Q: The target is a YchJ-like middle NTF2-like domain-containing protein from Oxalobacter: MSKTEQKACPCGNPSYADCCQPYLEGKARPPDAVSLMRSRYTAYVLENEEYLRLTWAEENRPSGVIIEKKQPTKWIGLKILRDQEHEDRATVEFIASYKVNGRMQKLHEISRFVKEGSEWVYFDGTYF

The starting design is a 63-residue minibinder: QPRKLSAEEYYQEALAIIREERGDNPEAEEELLRIYEKDPKRLSGSSILYHQIINFLLYKYPQ

A model of the two together, with the target as the first chain:
């Protein structure tokens, strides 16, 4: 068996190793807002609080705990509806699907992203 | 239509959801208030986090 992971990425792409894993492991930074959005979703699925903190705009970063342990939310999928990028700003509109207590649910957000230095970070979101 | 709510408005929405699902549960409401007062951006900064917090509180305080 190869040492390379062969599982699908939580974000919906076919290979975790070729998609979000290098970003979550700190081997590279996402080159655009869509890649950042996918990696942050994956961080929520994997409960990687450090990655969420690292990729949150400093001025909007939660000051303490981000994700409570033992989350009952089961993430089912991510669908990116549209994205726009202009200079140092971007938006990504997405729907995330999850299951909790046997019920399927969806959330729908337009996320804003900015550059801090040369790196994309999450700024905030507008919810549906 | 997307909603642009303040952190306080998201707190009130979350409180209403908890009351709808759990009735008068002082422990759940106290923990939500603590989250809001300590770091309101956990409620208003990301919809993923907002929903995870509500789901966590309903799970932790099941009735």
């Amino acid at each position: 068996m190869s040492k390379t992971e062969q599982k699908a990425c939580p974000c919906g792409n076919p290979s975790y190793a070729d998609c979000c894993q290098p970003y979550l492991e700190g081997k590279a930074r996402p080159p655009d807002a869509v890649s950042l959005m996918r990696s942050r979703y994956t961080a929520y699925v994997l409960e990687n609080e450090e990655y969420l903190r690292l990729t949150w705009a400093e001025e909007n970063r939660p000051s303490g705990v981000i994700i409570e342990k033992k989350q009952p939310t089961k993430w089912i999928g991510l669908k990116i509806l549209r994205d726009q990028e202009h200079e140092d700003r971007a938006t990504v509109e997405f729907i995330a699907s999850y299951k909790v207590n046997g019920r399927m649910q969806k959330l729908h957000e337009i996320s804003r992203f900015v550059k801090e230095g040369s790196e994309w970070v999450y700024f905030d979101g507008t919810y549906f | 239509q997307p909603r642009k709510l303040s952190a306080e408005e998201y707190y009130q929405e979350a409180l209403a959801i908890i009351r709808e699902e759990r009735g008068d549960n002082p422990e759940a409401e106290e923990e939500l208030l603590r989250i809001y007062e300590k770091d309101p951006k956990r409620l208003s900064g990301s919809s993923i986090l907002y929903h995870q917090i509500i789901n966590f509180l309903l799970y932790k305080y099941p009735q």

Where do they meet?

A: The binder's fourth helix lies against target Tyr44 and the strand residues Trp75, Phe94, Leu107 and Glu109. The stretch before that helix meets target Trp56, Tyr122 and Tyr127. All structures and binding effects here are computed, and none has been tested experimentally.

Q: I only have budget for candidates that improve binding. Binder Gly45 makes backbone hydrogen bonds to target Tyr122 and Tyr127. Does Gly45 to Asn qualify?

A: It qualifies; predicted binding goes up, making this the working design. Asn45 keeps both bonds, packs against target Asp124 and adds a backbone bond to Gly125, probably fastening it better to that strand.

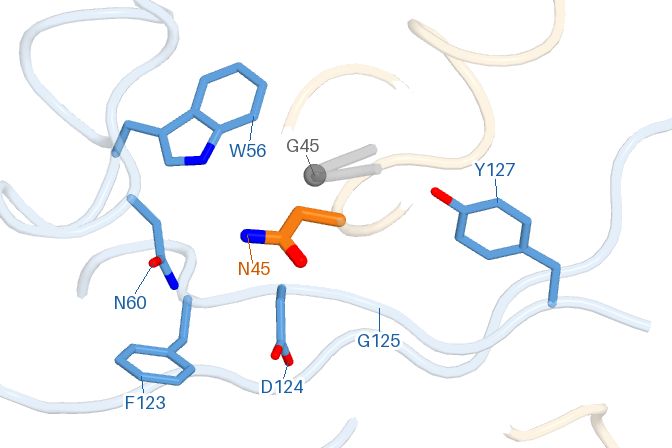
Gly45 to Asn near target Asp124, Gly125 and Tyr127, with the old side chain gray, the new one orange and target residues blue. Dashes in these pictures mark polar contacts in a single prediction; the text follows the consensus of the predictions, so the two can differ.

Q: Binder Arg42 bonds to target Val65's backbone, Ser47 bonds to Glu109 and Tyr127, and Leu49 touches Trp56, Pro62 and Ile66. Would Arg42 to Ala, Ser47 to Ala and Leu49 to Ile disrupt binding?

A: Yes, predicted binding suffers. Ala42 has no lasting contact, Ala47 gains target Leu107 but loses hydrogen bonds, and Ile49 loses Pro62. Any of these could be responsible.

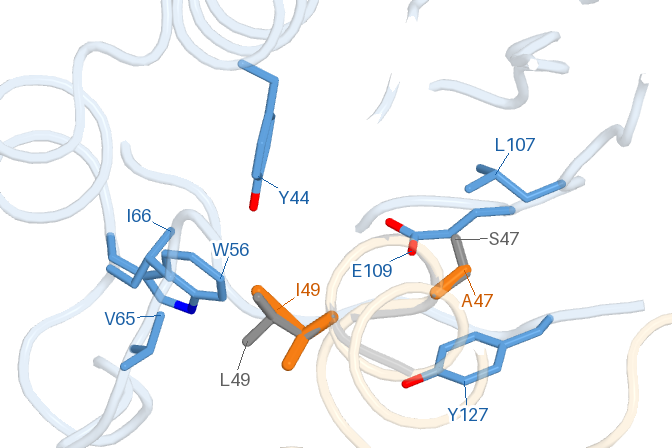
Ser47 to Ala and Leu49 to Ile, with target Trp56, Ile66, Leu107 and Glu109.

Q: Binder Gln1 grazes target Phe128, Tyr10 rests on Tyr127, and Lys38 brushes Ser63. Do Gln1 to Met, Tyr10 to His and Lys38 to Ala improve affinity?

A: No, predicted affinity is poorer. Met1 reaches target Ile110 and the other two keep their partners, but binder Arg3 and Ser47 lose backbone bonds to target Tyr127, which may explain it.

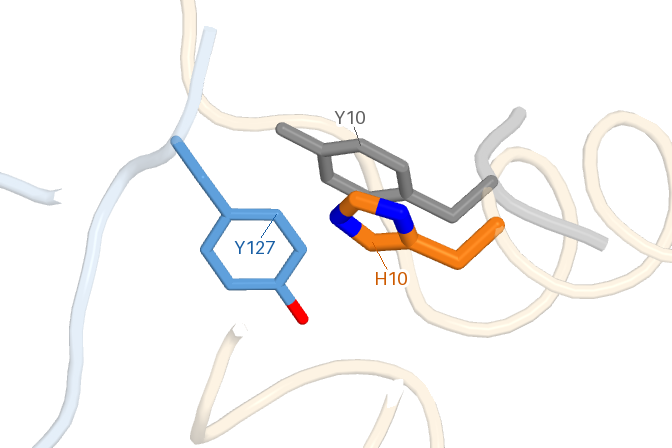
Tyr10 to His beside target Tyr127.

Q: Binder Lys41 bonds to target Glu59 and Asn60. Would Lys41 to Arg, with Tyr10 to Ser by target Tyr127 and Leu49 to Lys by Trp56, bind weaker or stronger?

A: Much weaker, by prediction, with no reliable bound arrangement. A charge in Leu49's greasy surroundings is one suspect, and losing Tyr10's ring is another.

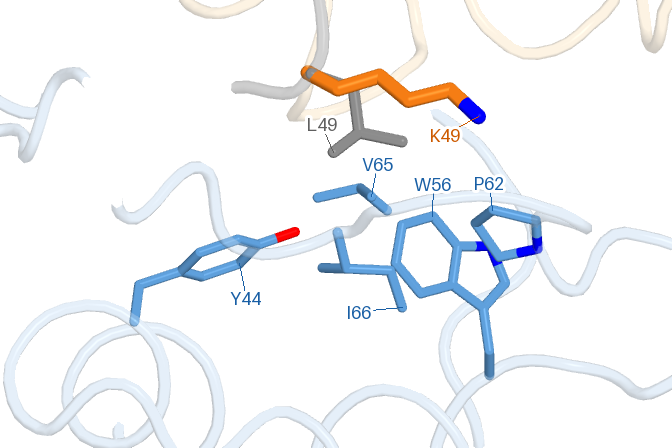
Leu49 to Lys, overlaid on the earlier design's pose, near target Trp56, Pro62 and Ile66.

Q: Binder Lys38 only skims target Ser63. Does Lys38 to Phe outperform the working design?

A: No, it is predicted to underperform. Phe38 does pack on target Ser63, but a small polar loop residue probably offers an aromatic ring little.

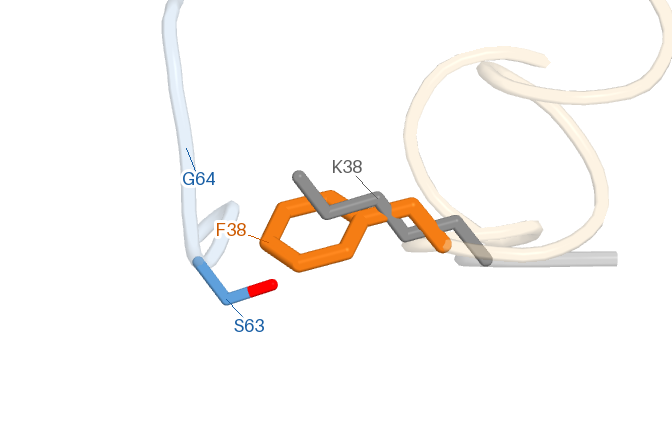
Lys38 to Phe beside target Ser63 and Gly64.

Q: Binder Ser46 touches target Trp56 and Tyr122 and bonds to Tyr127, while His51 bonds to Tyr98 and touches Leu107. Gain, loss or no change from Ser46 to Phe and His51 to Met, plus Tyr10 to Asp by target Tyr127?

A: A large predicted loss. Asp10 leaves target Tyr127, Phe46 loses Trp56, and Met51 retains only packing on Tyr98. Several backbone bonds to Tyr127 disappear, suggesting a disturbed fit that no single edit can be blamed for.

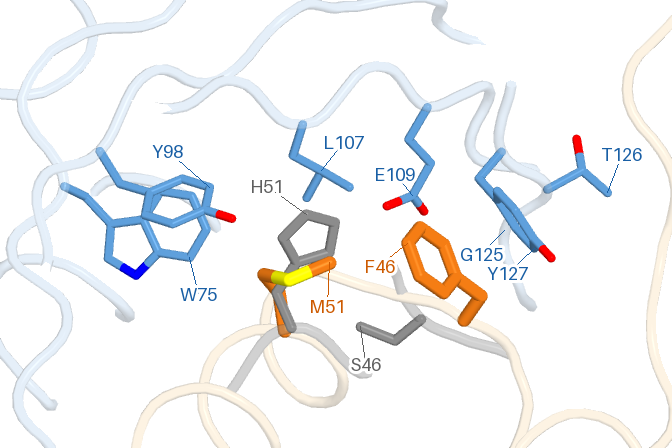
Ser46 to Phe and His51 to Met, with target Tyr98, Leu107 and Tyr127.

Q: Does Ser46 to Pro alone, at that spot beside target Trp56, Tyr122 and Tyr127, earn a place in my budget?

A: It doesn't; predicted binding falls sharply. Pro46 holds no stable contact, and binder Arg3 and Leu43 lose their bonds to target Tyr127. Proline lacks a backbone NH and stiffens the chain; like phenylalanine, it may not fit this turn.

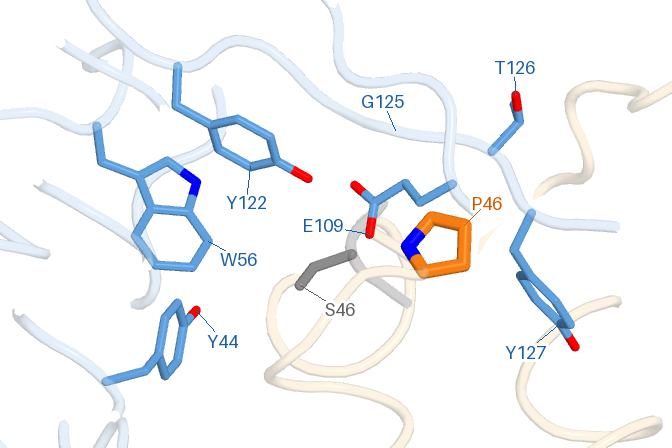
Ser46 to Pro among target Trp56, Tyr122 and Tyr127.

Q: Binder Gln52 hydrogen-bonds to the backbone of target Ile66. Would Gln52 to Met disrupt binding?

A: No, it enhances predicted binding and joins the working design. Met52 packs against target Tyr44, Ile67, Gln71 and Trp75, with a backbone bond to Gln71. A flexible nonpolar chain likely suits this aromatic-lined patch better than an amide.

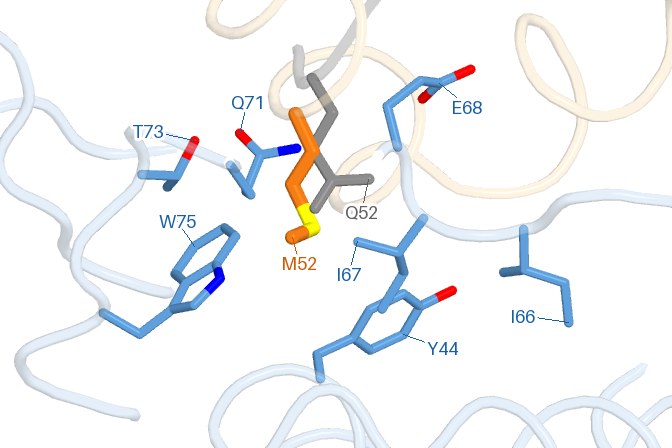
Gln52 to Met among target Tyr44, Ile67, Gln71 and Trp75.

Q: Binder Phe56 leans on target Glu68. Does Phe56 to Tyr give better affinity?

A: No, predicted affinity is about equal, so Phe56 stays. Tyrosine makes the same contact, and its hydroxyl apparently finds no partner.

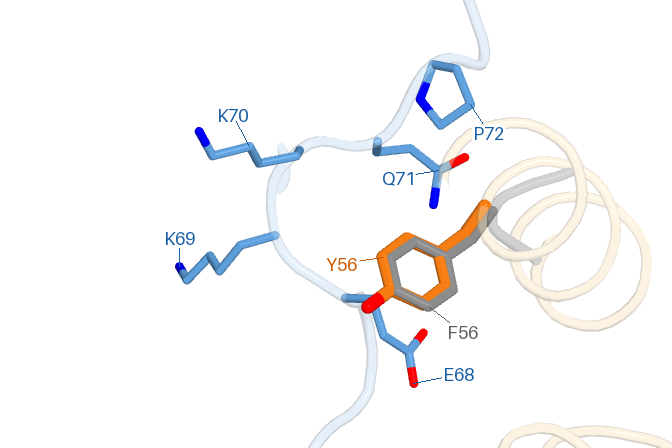
Phe56 to Tyr beside the target loop from Glu68 to Pro72.

Q: Binder Asn55 bonds to target Thr73 and touches Val100. Weaker or stronger with Asn55 to Thr, plus Gln1 to Phe and Lys38 to Gln at their light contacts with target Phe128 and Ser63?

A: Weaker, the prediction says. Phe1 reaches target Ile110, Gln38 loses contact, and Thr55 packs on Pro72, Thr73 and Val100 without the hydrogen bond. That loss could matter, as could binder Arg3 again releasing target Tyr127.

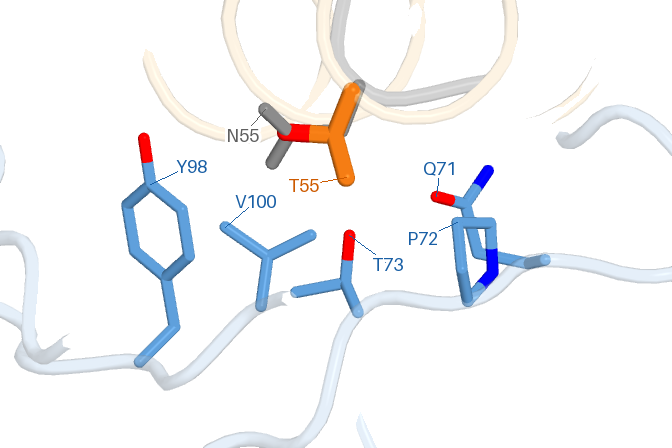
Asn55 to Thr near target Pro72, Thr73 and Val100.

Q: Binder Ser47 sits against target Glu109 and Tyr127, bonding to both. Is Ser47 to Gln ahead of the working design?

A: No, it falls behind in predicted binding. Gln47 reaches target Leu107 but loses the side-chain bond to Glu109, and nearby binder residues lose hold of Tyr127. The longer side chain probably crowds the site.

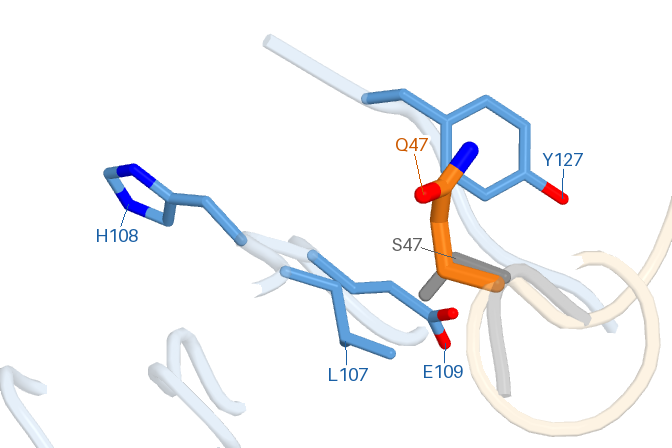
Ser47 to Gln between target Leu107, Glu109 and Tyr127.

Q: Gain, loss or no change from Phe56 to His, where the binder rests on target Glu68?

A: No predicted change, so Phe56 remains. His56 keeps that contact and bonds to target Lys70's backbone, but a bond on this probably exposed loop may merely replace one with water.

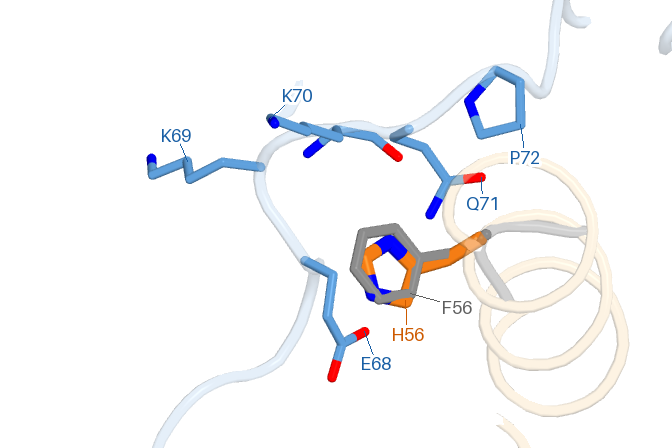
Phe56 to His near target Glu68 and Lys70.

Q: Binder Arg42 now bonds to target Val65 and Ile66 and salt-bridges Glu68. Leu43's backbone bonds to target Tyr127, and Ser47 still holds Glu109 and Tyr127. Do Arg42 to Ala, Leu43 to Met and Ser47 to Ala make my budget?

A: They do; predicted binding rises, and all three enter the working design. Ala42 gives up its contacts, Met43 keeps the backbone bond, and Ala47 nestles against target Leu107, Glu109 and Tyr127. Binder Pro2 and Arg3 gain packing on target Tyr127 and Phe128, which may help. Both alanines fared worse alongside Ile49, before Met52 arrived, so context seems to matter and no edit gets sole credit.

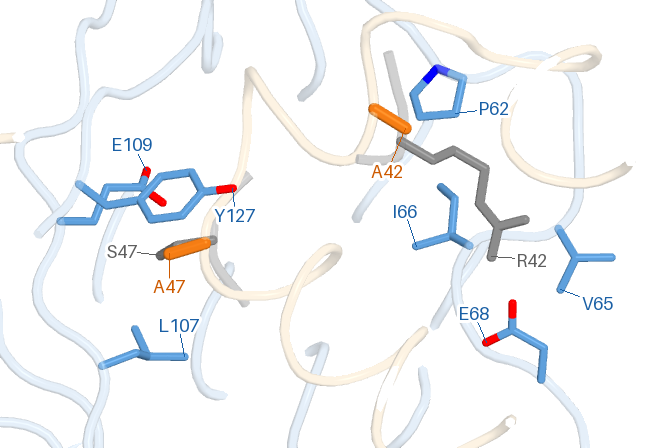
Ser47 to Ala and Arg42 to Ala, with target Ile66, Glu68, Leu107, Glu109 and Tyr127.

Q: Binder Pro2 touches target Ile110, Thr126, Tyr127 and Phe128, Tyr50 touches Tyr127, and Tyr59 touches Pro72. Would Pro2 to Ser, Tyr50 to Phe and Tyr59 to Ala disrupt binding?

A: Yes, severely, by prediction. Ser2 keeps only target Phe128, Phe50 stays on Tyr127, and Ala59 trades Pro72 for Gln71. Binder Arg3 also lets go, so the interface may be loosening at both ends.

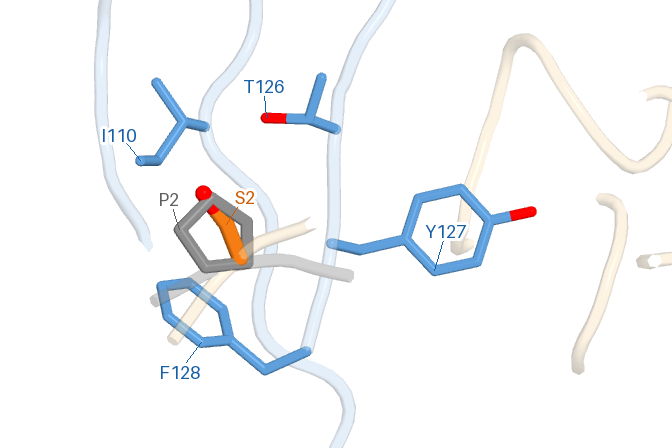
Pro2 to Ser near target Ile110, Thr126, Tyr127 and Phe128.

Q: Binder Ile48 packs among target Tyr44, Trp75, Phe94 and Leu107. Does Ile48 to Lys, with Tyr50 to Ser by target Tyr127 and Phe56 to Lys by Glu68, improve affinity?

A: No, predicted affinity is far poorer, and no dependable pose emerges. Burying lysine in that hydrophobic pocket is a plausible cause, though the other edits may contribute.

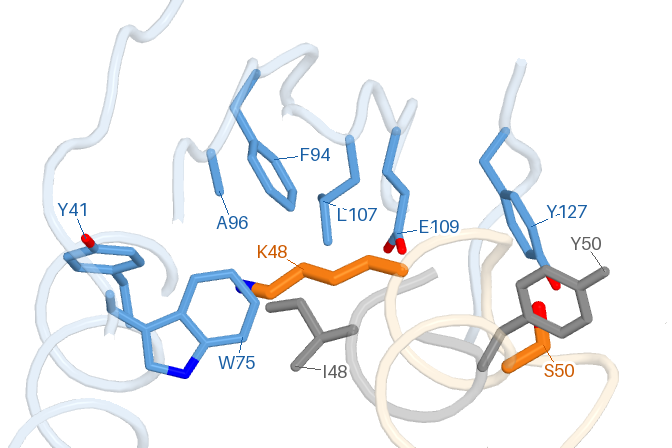
Ile48 to Lys and Tyr50 to Ser, overlaid on the earlier design's pose, with target Trp75, Phe94, Leu107 and Tyr127.

Q: Binder Ala47 touches target Leu107, Glu109 and Tyr127. Would Ala47 to Glu bind weaker or stronger?

A: Far weaker, by prediction, and the binder's placement becomes uncertain. Glutamate would likely bring both bulk and a repelling charge next to target Glu109.

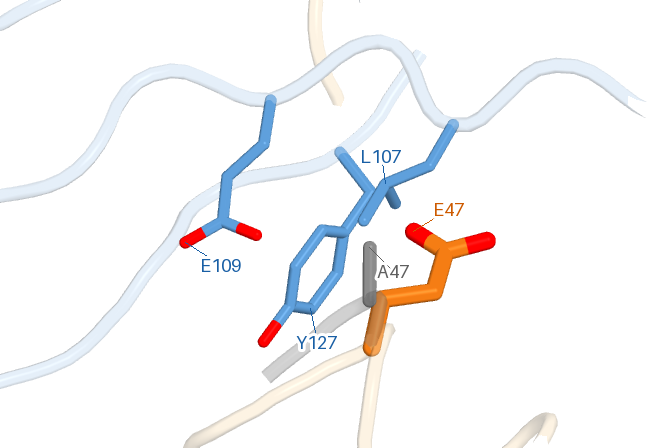
Ala47 to Glu beside target Leu107, Glu109 and Tyr127.

Q: Does Ala47 to Ile, against those same target residues, beat the working design?

A: No, it is predicted to do far worse. Ile47 touches all three, but binder Pro2 and Arg3 lose packing on target Tyr127 and Phe128. Since polar, charged and nonpolar enlargements all lose here, size is probably the limit.

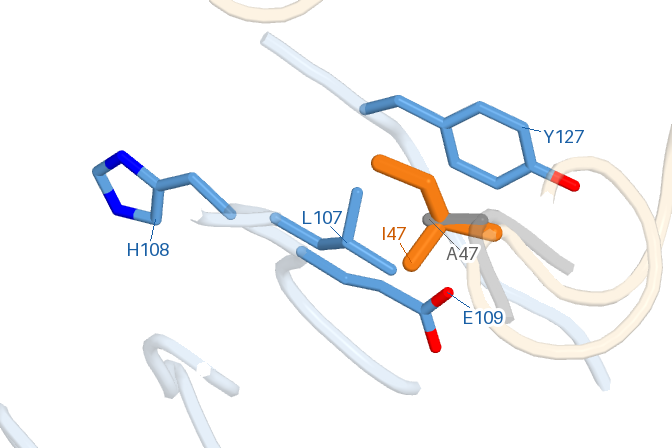
Ala47 to Ile beside target Leu107, Glu109 and Tyr127.

Q: Which design is best overall?

A: The one carrying Arg42 to Ala, Leu43 to Met, Gly45 to Asn, Ser47 to Ala and Gln52 to Met. Its predicted binding is far better than the start's, with a confidently modelled interface: QPRKLSAEEYYQEALAIIREERGDNPEAEEELLRIYEKDPKAMSNSAILYHMIINFLLYKYPQ

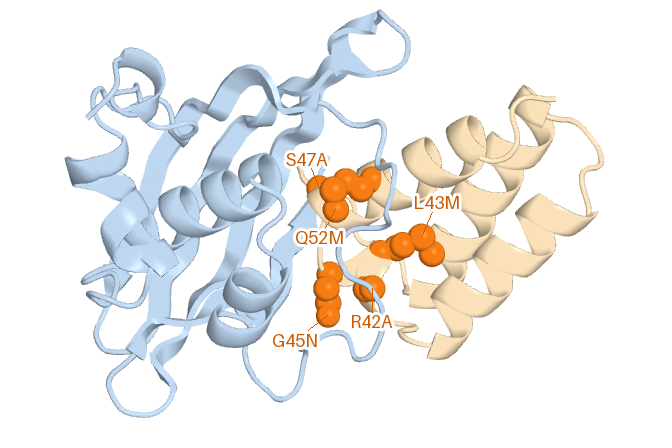
The final complex, with the target pale blue, the binder pale orange and side chains that differ from the start as orange spheres.

Q: What does this target want from a binder?

A: The predictions favor a hydrophobic center, with binder Ile48 and Met52 against target Tyr44 and Trp75. They favor Asn45 along target Asp124 and Gly125, serine at binder position 46, and alanine or serine at 47. The best design also surrounds target Tyr127 with Pro2, Tyr10, Tyr50 and backbone bonds from Arg3 and Met43, while His51 and Asn55 bond to target Tyr98 and Thr73, though these positions were never tested singly. Binder position 56 accepts Phe, Tyr or His.

The predictions argue against Pro at 46, Phe at 38 and larger residues at 47, especially an acid beside target Glu109. Lysine at 48 or 49 also looks risky, although each appears only in combination with other edits.